Biochemist: The target is a DUF2845 domain-containing protein from Marinobacterium lutimaris: MKKALSAAIIAASLLAATQAHALRIDKPGGGSVLIDAGDSITKVRNTLGRPTAWDTAKVCKSPTRSSCRGDKAWGTRYQYQANGRTYIIDEYDGIVTQVEVLR

The starting nanobody, numbered sequentially along its chain, is: QVQLVESGGGLVQAGGSLRLSCAASGSIKEIIIMGWYRQAPGKQRELVAAIIRSGGTDYADSVKGRFTISRDNAKNTVYLQMNSLKPGDTAVYYCNLKADTPGGPEHYWGQGTQVTVSS

Predicted structure:
Amino acid sequence: MKKALSAAIIAASLLAATQAHALRIDKPGGGSVLIDAGDSITKVRNTLGRPTAWDTAKVCKSPTRSSCRGDKAWGTRYQYQANGRTYIIDEYDGIVTQVEVLR
Amino acid sequence: QVQLVESGGGLVQAGGSLRLSCAASGSIKEIIIMGWYRQAPGKQRELVAAIIRSGGTDYADSVKGRFTISRDNAKNTVYLQMNSLKPGDTAVYYCNLKADTPGGPEHYWGQGTQVTVSS
């Protein structure tokens, strides 16, 4: 069974990642936390801590696991380093609306 | 900690104007987004206007052309100029700010200021 890790997403659609654009973080005491569109930005902060960078951006107003097909508005784009990868998390009004992995 | 103080609300006749102010103070590294939300009794809170540091703005469709958001970075203050007020603008108006703090980016809310527009 393939997990939707950032490395699996970068290994391309050919590997049929089951949770595209989701971020899984293993907890020190076992188990894991999934960060996905629809989550509170507070969950992201509690799981990943301070972002490595951030800026304002026109982001999707509604959670999506694909390209934004709805309205966009000024929100915040966060950069996080996790699992040896760079993640881009878009947030509008306290809610994660997109999660992308780079490299 | 960040504190927000709203002022400028009140009672006004339809067609009138009000200017809301919201001053931010406390442990702020950088203000990311400032904005105004409103909530009428029995309704969900809605965005009225938002402004980012570079001057980019968003407005609710219902207020476009009547309301103008602006900011004074030296005073950490956001303003909402409300012209051509209608009874439907009656609500509690909340200042909202997203700011970078020592603990990271956070959202902050004011206590709200009442705006009442009589016909």

Structural biologist: Every structure and outcome here is computed rather than measured, so effects on binding are presumably reasonable guesses.

Biochemist: The first mutant is I32L in CDR1, where the binder's Ile32 rests against the target's Trp54. What happens?

Structural biologist: It comes out ahead in the prediction and becomes the parent. Leu32 only grazes the target's Lys2, Trp54 and Thr56, but the binder's Ile33 gains contact with Thr56. Moving the side-chain branch may help that neighbor settle.

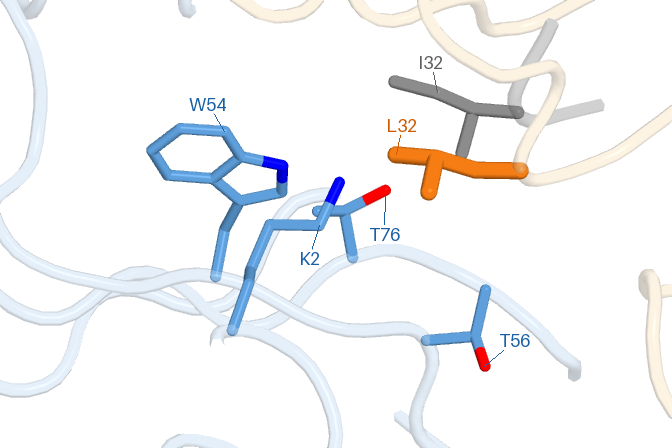
I32L near the target's Lys2, Trp54 and Thr56, with the old side chain gray, the new one orange and target residues blue. These views use one predicted model apiece and draw its polar contacts as dashes; the text follows the consensus of the predictions, so the two can differ.

Biochemist: What about D100W with G103A in CDR3? Asp100 forms a salt bridge with the target's Arg50 and touches Trp54, while Gly103's backbone hydrogen-bonds to Arg45.

Structural biologist: Predicted binding is weaker. Trp100 lies against Arg50, Pro51 and Trp54, Ala103 only brushes Arg45, and the binder's Pro105 and Glu106 lose some packing. Added bulk apparently doesn't repay the lost interactions.

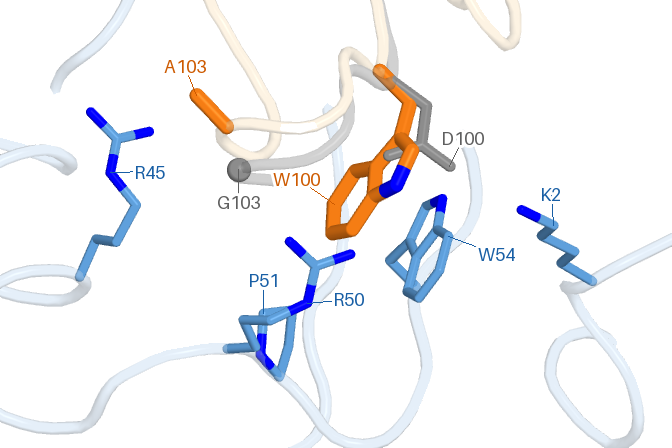
D100W and G103A with the target's Arg45, Arg50, Pro51 and Trp54.

Biochemist: And P105E? This CDR3 proline sits against the target's Trp54 and Tyr78, with a backbone hydrogen bond to Arg45.

Structural biologist: It scores far below the parent in the prediction, and no reliable binding arrangement emerges. A carboxylate is probably costly to bury against those aromatic rings.

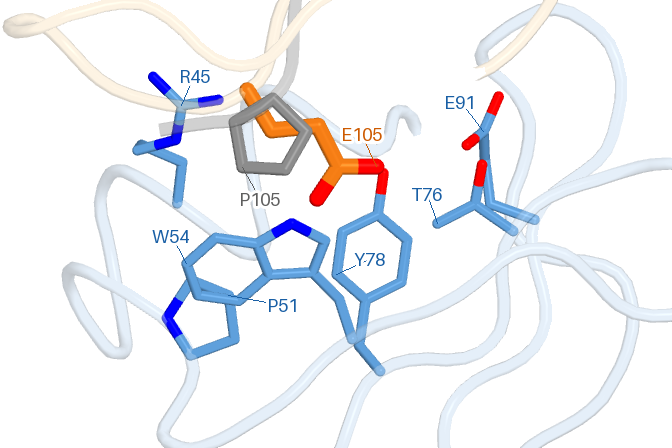
P105E laid onto the parent's pose, near the target's Arg45, Trp54 and Tyr78.

Biochemist: Suppose P105E comes with G56Y, at a CDR2 glycine that just skims the target's Trp74.

Structural biologist: The modelled interaction gets weaker than the parent's. The nanobody docks differently, with Tyr56 on the target's Arg45, Pro51 and Trp54, and Glu105 on Trp74. Tyrosine takes over much of the proline's patch, which suggests that this surface prefers a largely nonpolar partner.

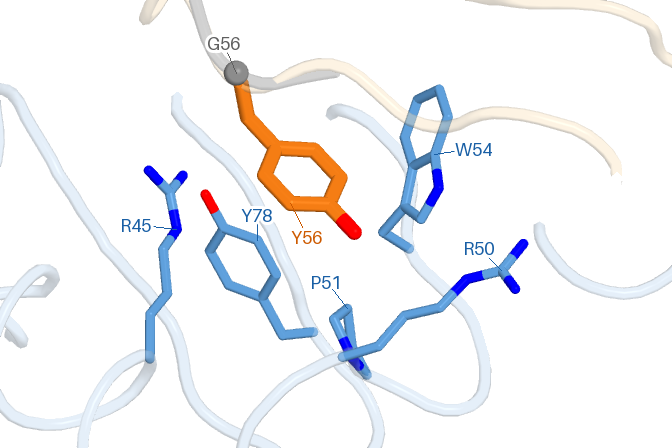
G56Y near the target's Arg45, Pro51 and Trp54, with the parent laid onto the mutant's pose.

Biochemist: Next is L32S with D58V. Leu32 makes only light contacts. The binder's Asp58, in CDR2, pairs with the target's Lys58, leans on Ala73 and Trp74, and hydrogen-bonds to Trp74's backbone.

Structural biologist: This is expected to reduce affinity sharply, and the nanobody's placement becomes uncertain. Valine's side chain can make neither of Asp58's polar links, though shrinking Leu32 could also contribute.

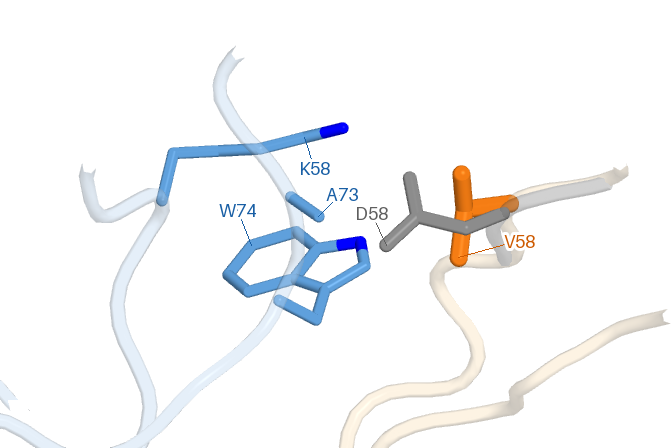
D58V laid onto the parent's pose, beside the target's Lys58, Ala73 and Trp74.

Biochemist: How does D58N fare alongside I33P? Ile33, in CDR1, covers the target's Thr56 and Gly75.

Structural biologist: Predicted binding is much weaker. Asn58 keeps the Trp74 contacts but loses Lys58 and Ala73, and Pro33 holds only Thr56, although the binder's Lys98 now reaches Trp54. The missing charge or proline's constraint on the loop could be responsible.

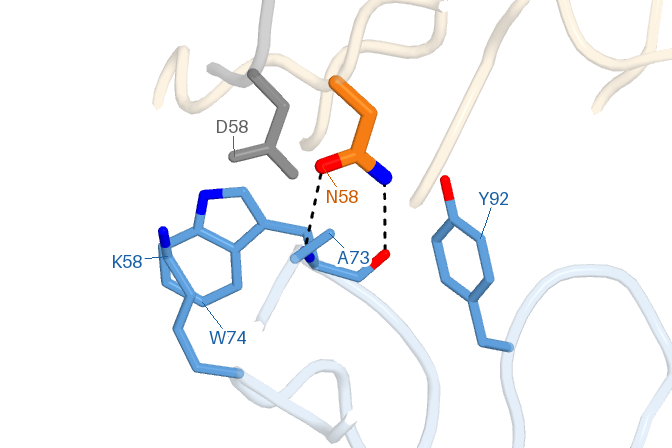
D58N with the target's Lys58, Ala73 and Trp74.

Biochemist: What does G56N do by itself, at the glycine skimming the target's Trp74?

Structural biologist: It comes out behind in the prediction. Asn56 sits against Trp74, while the binder's Glu106 stops packing against the target's Arg45. These small changes offer no clear explanation.

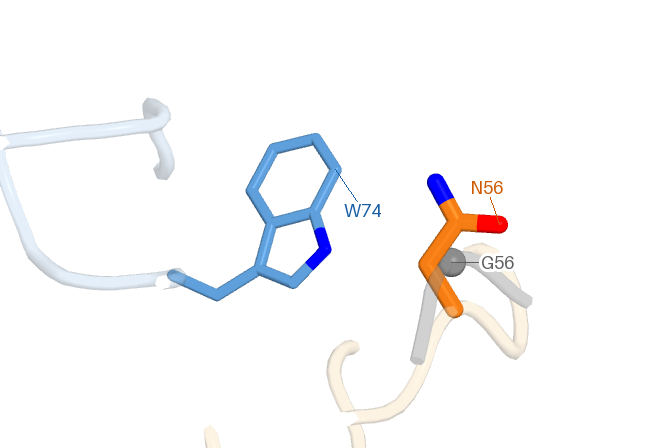
G56N beside the target's Trp74.

Biochemist: Consider R53D with T57I in CDR2. Arg53 lies near the target's similarly charged Lys3, and Thr57 grazes Lys58 and Trp74.

Structural biologist: Predicted binding is essentially unchanged, so the parent stays. Asp53 forms a salt bridge with the target's Lys2, and Ile57 only brushes Trp74. A charge pair with a possibly mobile chain end may be worth little.

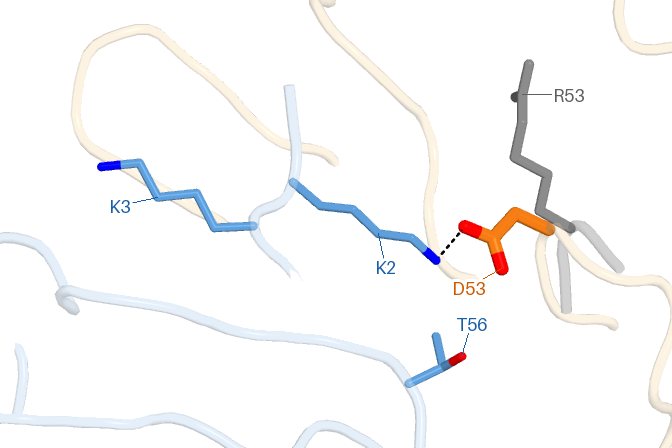
R53D near the target's Lys2, Lys3 and Thr56.

Biochemist: Now take G56D, G103K and P105L together. Gly56 skims the target's Trp74, the backbones of Gly103 and Pro105 bond to Arg45, and Pro105 touches Trp54 and Tyr78.

Structural biologist: The modelled interaction gets stronger, and all three substitutions carry forward. Leu105 preserves the proline's contacts, Asp56 rests on Trp74, and Lys103 merely grazes Arg45. The binder's Leu32 settles onto the target's Thr56, while Asp100 and Glu106 lose some packing. Leucine plausibly suits the aromatic patch, but no single substitution can claim the gain.

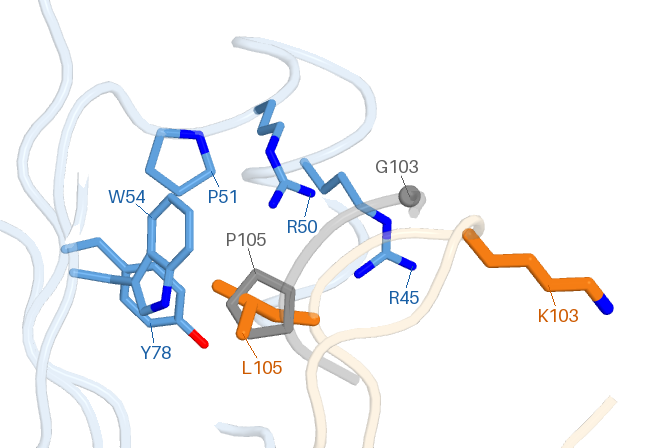
P105L and G103K with the target's Arg45, Trp54 and Tyr78.

Biochemist: What about I33F, T101I and L105H? Ile33 covers the target's Thr56 and Gly75, Thr101 in CDR3 has no lasting contact, and Leu105 lies on Trp54 and Tyr78.

Structural biologist: The mutant falls far behind in the prediction. Phe33 trades Gly75 for Trp74, His105 adds a hydrogen bond to Thr76, and Ile101 stays unengaged. The nanobody shifts and gains other contacts, including a salt bridge from its Arg53 to the target's Asp55. However, its Leu32 leaves Thr56 and its framework Tyr37 loses the target's Asp93. The new rings may push it out of register.

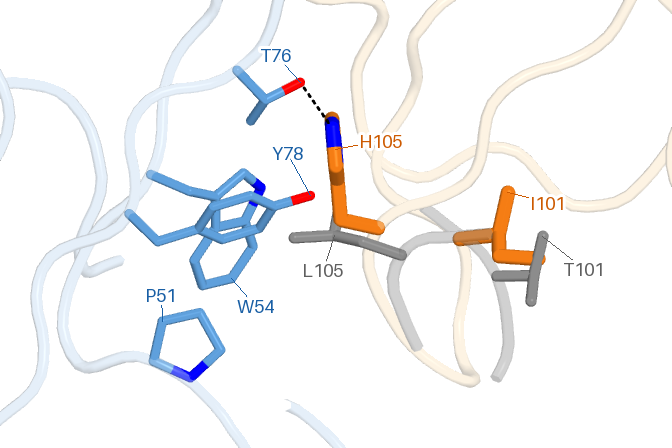
L105H and T101I with the target's Trp54, Thr76 and Tyr78.

Biochemist: And N96R with K98H in CDR3? Asn96 has no persistent contact. Lys98 touches the target's Thr76, hydrogen-bonds to Tyr78 and pairs with Glu91.

Structural biologist: These are expected to enhance affinity, making this the new parent. Arg96 lies against the target's Asp93 and forms a salt bridge with it. His98 gives up Glu91 but hydrogen-bonds to both Thr76 and Tyr78. The binder's Leu105 gains the target's Pro51, while its His107 loses contact with Asp93 and a bond to Gly94's backbone. Arginine's reach and charge seem well matched to this acidic loop.

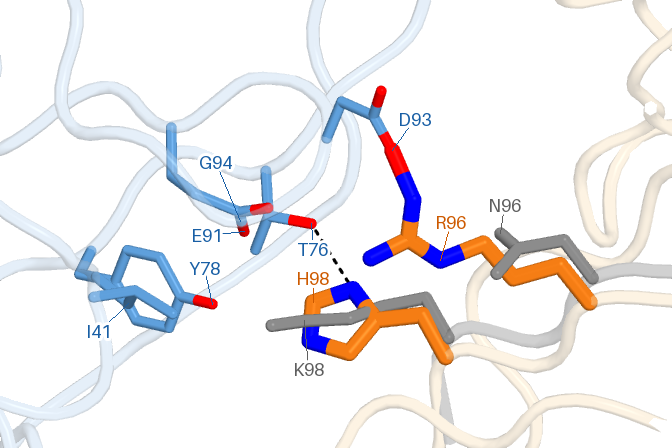
K98H and N96R with the target's Thr76, Tyr78, Glu91 and Asp93.

Biochemist: Does E106D change anything? Glu106, in CDR3, makes a salt bridge with the target's helical Arg45.

Structural biologist: It is about level in the prediction, and the parent keeps Glu106. Aspartate preserves the bridge, and the binder's Glu30 picks up a hydrogen bond to the target's Trp54. Either acid apparently reaches the flexible arginine.

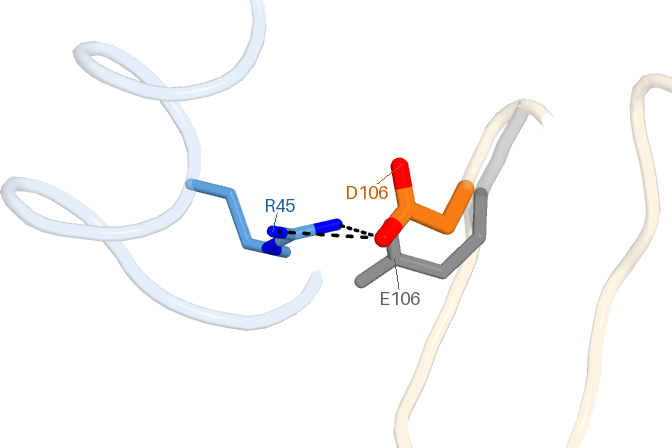
E106D beside the target's Arg45.

Biochemist: Then there is I33S, replacing the isoleucine over the target's Thr56 and Gly75.

Structural biologist: Predicted binding is weaker. Ser33 makes no steady contact, and the binder's Arg96 loses its hold on the target's Asp93. Serine is probably too small to fill the space above the glycine.

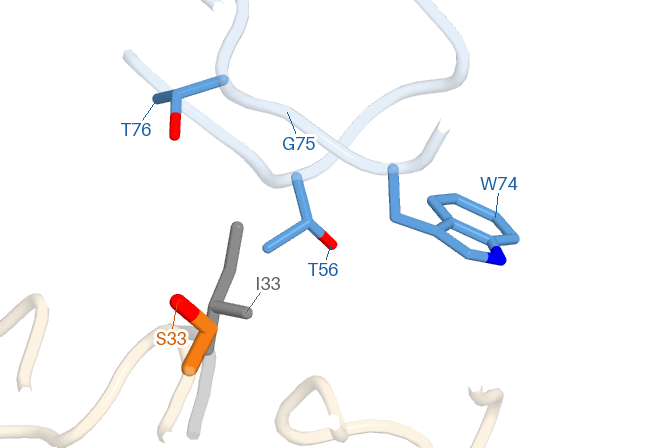
I33S with the target's Thr56, Trp74 and Gly75.

Biochemist: How about L32D, where the leucine now rests on the target's Thr56?

Structural biologist: The modelled interaction gets much weaker. Yet Asp32 touches both Trp54 and Thr56, and the binder's Arg96 adds a hydrogen bond to the backbone of the target's Asp93. The likely cost is stripping water from a charge that finds no salt-bridge partner.

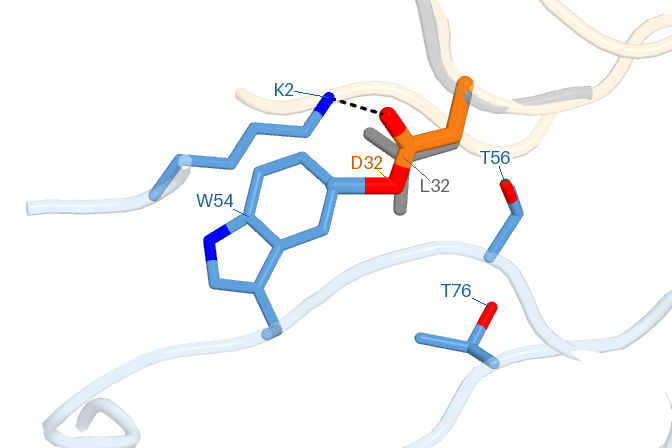
L32D near the target's Lys2, Trp54 and Thr56.

Biochemist: What happens with R96N, restoring the original residue where arginine pairs with the target's Asp93?

Structural biologist: It scores below the parent in the prediction. Asn96, shorter and neutral, has no steady partner. Because His98 remains, this isolates a contribution from Arg96, probably through its salt bridge.

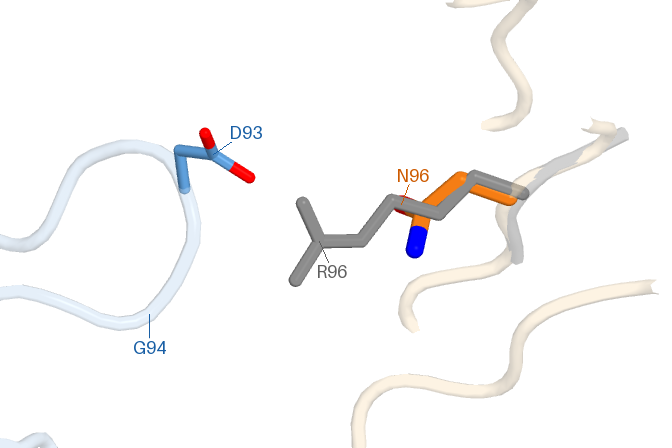
R96N near the target's Asp93 and Gly94.

Biochemist: Take D56F, D58N and D100F. These binder aspartates respectively touch the target's Trp74, grip Lys58 and the Trp74 backbone, and pair with Arg50.

Structural biologist: Predicted binding is far weaker, with no dependable docking arrangement. The charges behind two salt bridges disappear at once, which may explain it, though the added rings could also interfere.

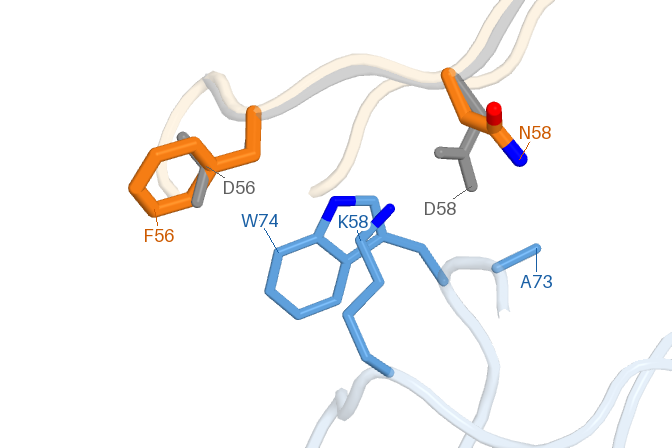
D58N and D56F laid onto the parent's pose, near the target's Lys58, Ala73 and Trp74.

Biochemist: And T57I with R96P? Thr57 lightly touches the target's Trp74, and Arg96 pairs with Asp93.

Structural biologist: That is expected to reduce affinity greatly, and the binding position is unresolved. T57I appeared earlier in a neutral pair, so proline is the likelier cause. It removes the charge and may distort the strand leading into CDR3.

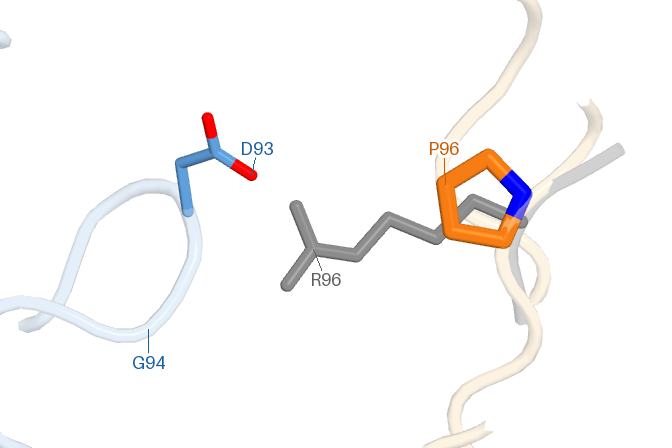
R96P laid onto the parent's pose, near the target's Asp93 and Gly94.

Biochemist: Which design is best overall?

Structural biologist: The parent carrying I32L, G56D, N96R, K98H, G103K and P105L. Its interface is modelled with confidence, and its predicted binding is far stronger than the starting nanobody's.

Its sequence is: QVQLVESGGGLVQAGGSLRLSCAASGSIKEILIMGWYRQAPGKQRELVAAIIRSGDTDYADSVKGRFTISRDNAKNTVYLQMNSLKPGDTAVYYCRLHADTPKGLEHYWGQGTQVTVSS

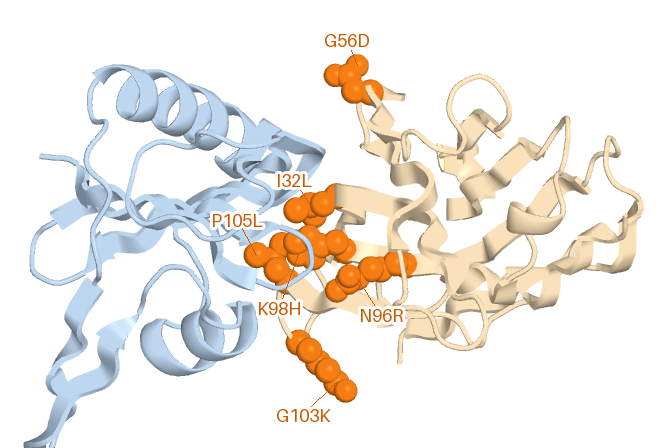
The final complex, with the target pale blue, the binder pale orange and side chains that differ from the start as orange spheres.

Biochemist: So what does this target want from a binder?

Structural biologist: The predictions favor aliphatic side chains across its strands: the binder's Leu32, Ile33 and Ile52 around the target's Thr56, Trp74 and Gly75, and Leu105 against Pro51, Trp54 and Tyr78.

Around these, they favor matched charges. The binder's Arg96 meets the target's Asp93, its Asp58 meets Lys58, its Asp100 meets Arg50, and either acid at 106 meets Arg45. Hydrogen bonds complete the interface, from the binder's Tyr37 to Asp93, His98 to Thr76 and Tyr78, and His107 to Glu91. The case for Asp58, His98, Asp100 and Leu105 rests on combined substitutions, so it is less certain.

The predictions argue against acids at binder positions 32 and 105, and against shrinking Ile33 or Arg96. More tentatively, they disfavor rings at 33, proline at 96, and neutralizing Asp58 or Asp100. Extra contacts alone are a poor guide when they bury an unpaired charge or displace existing partners.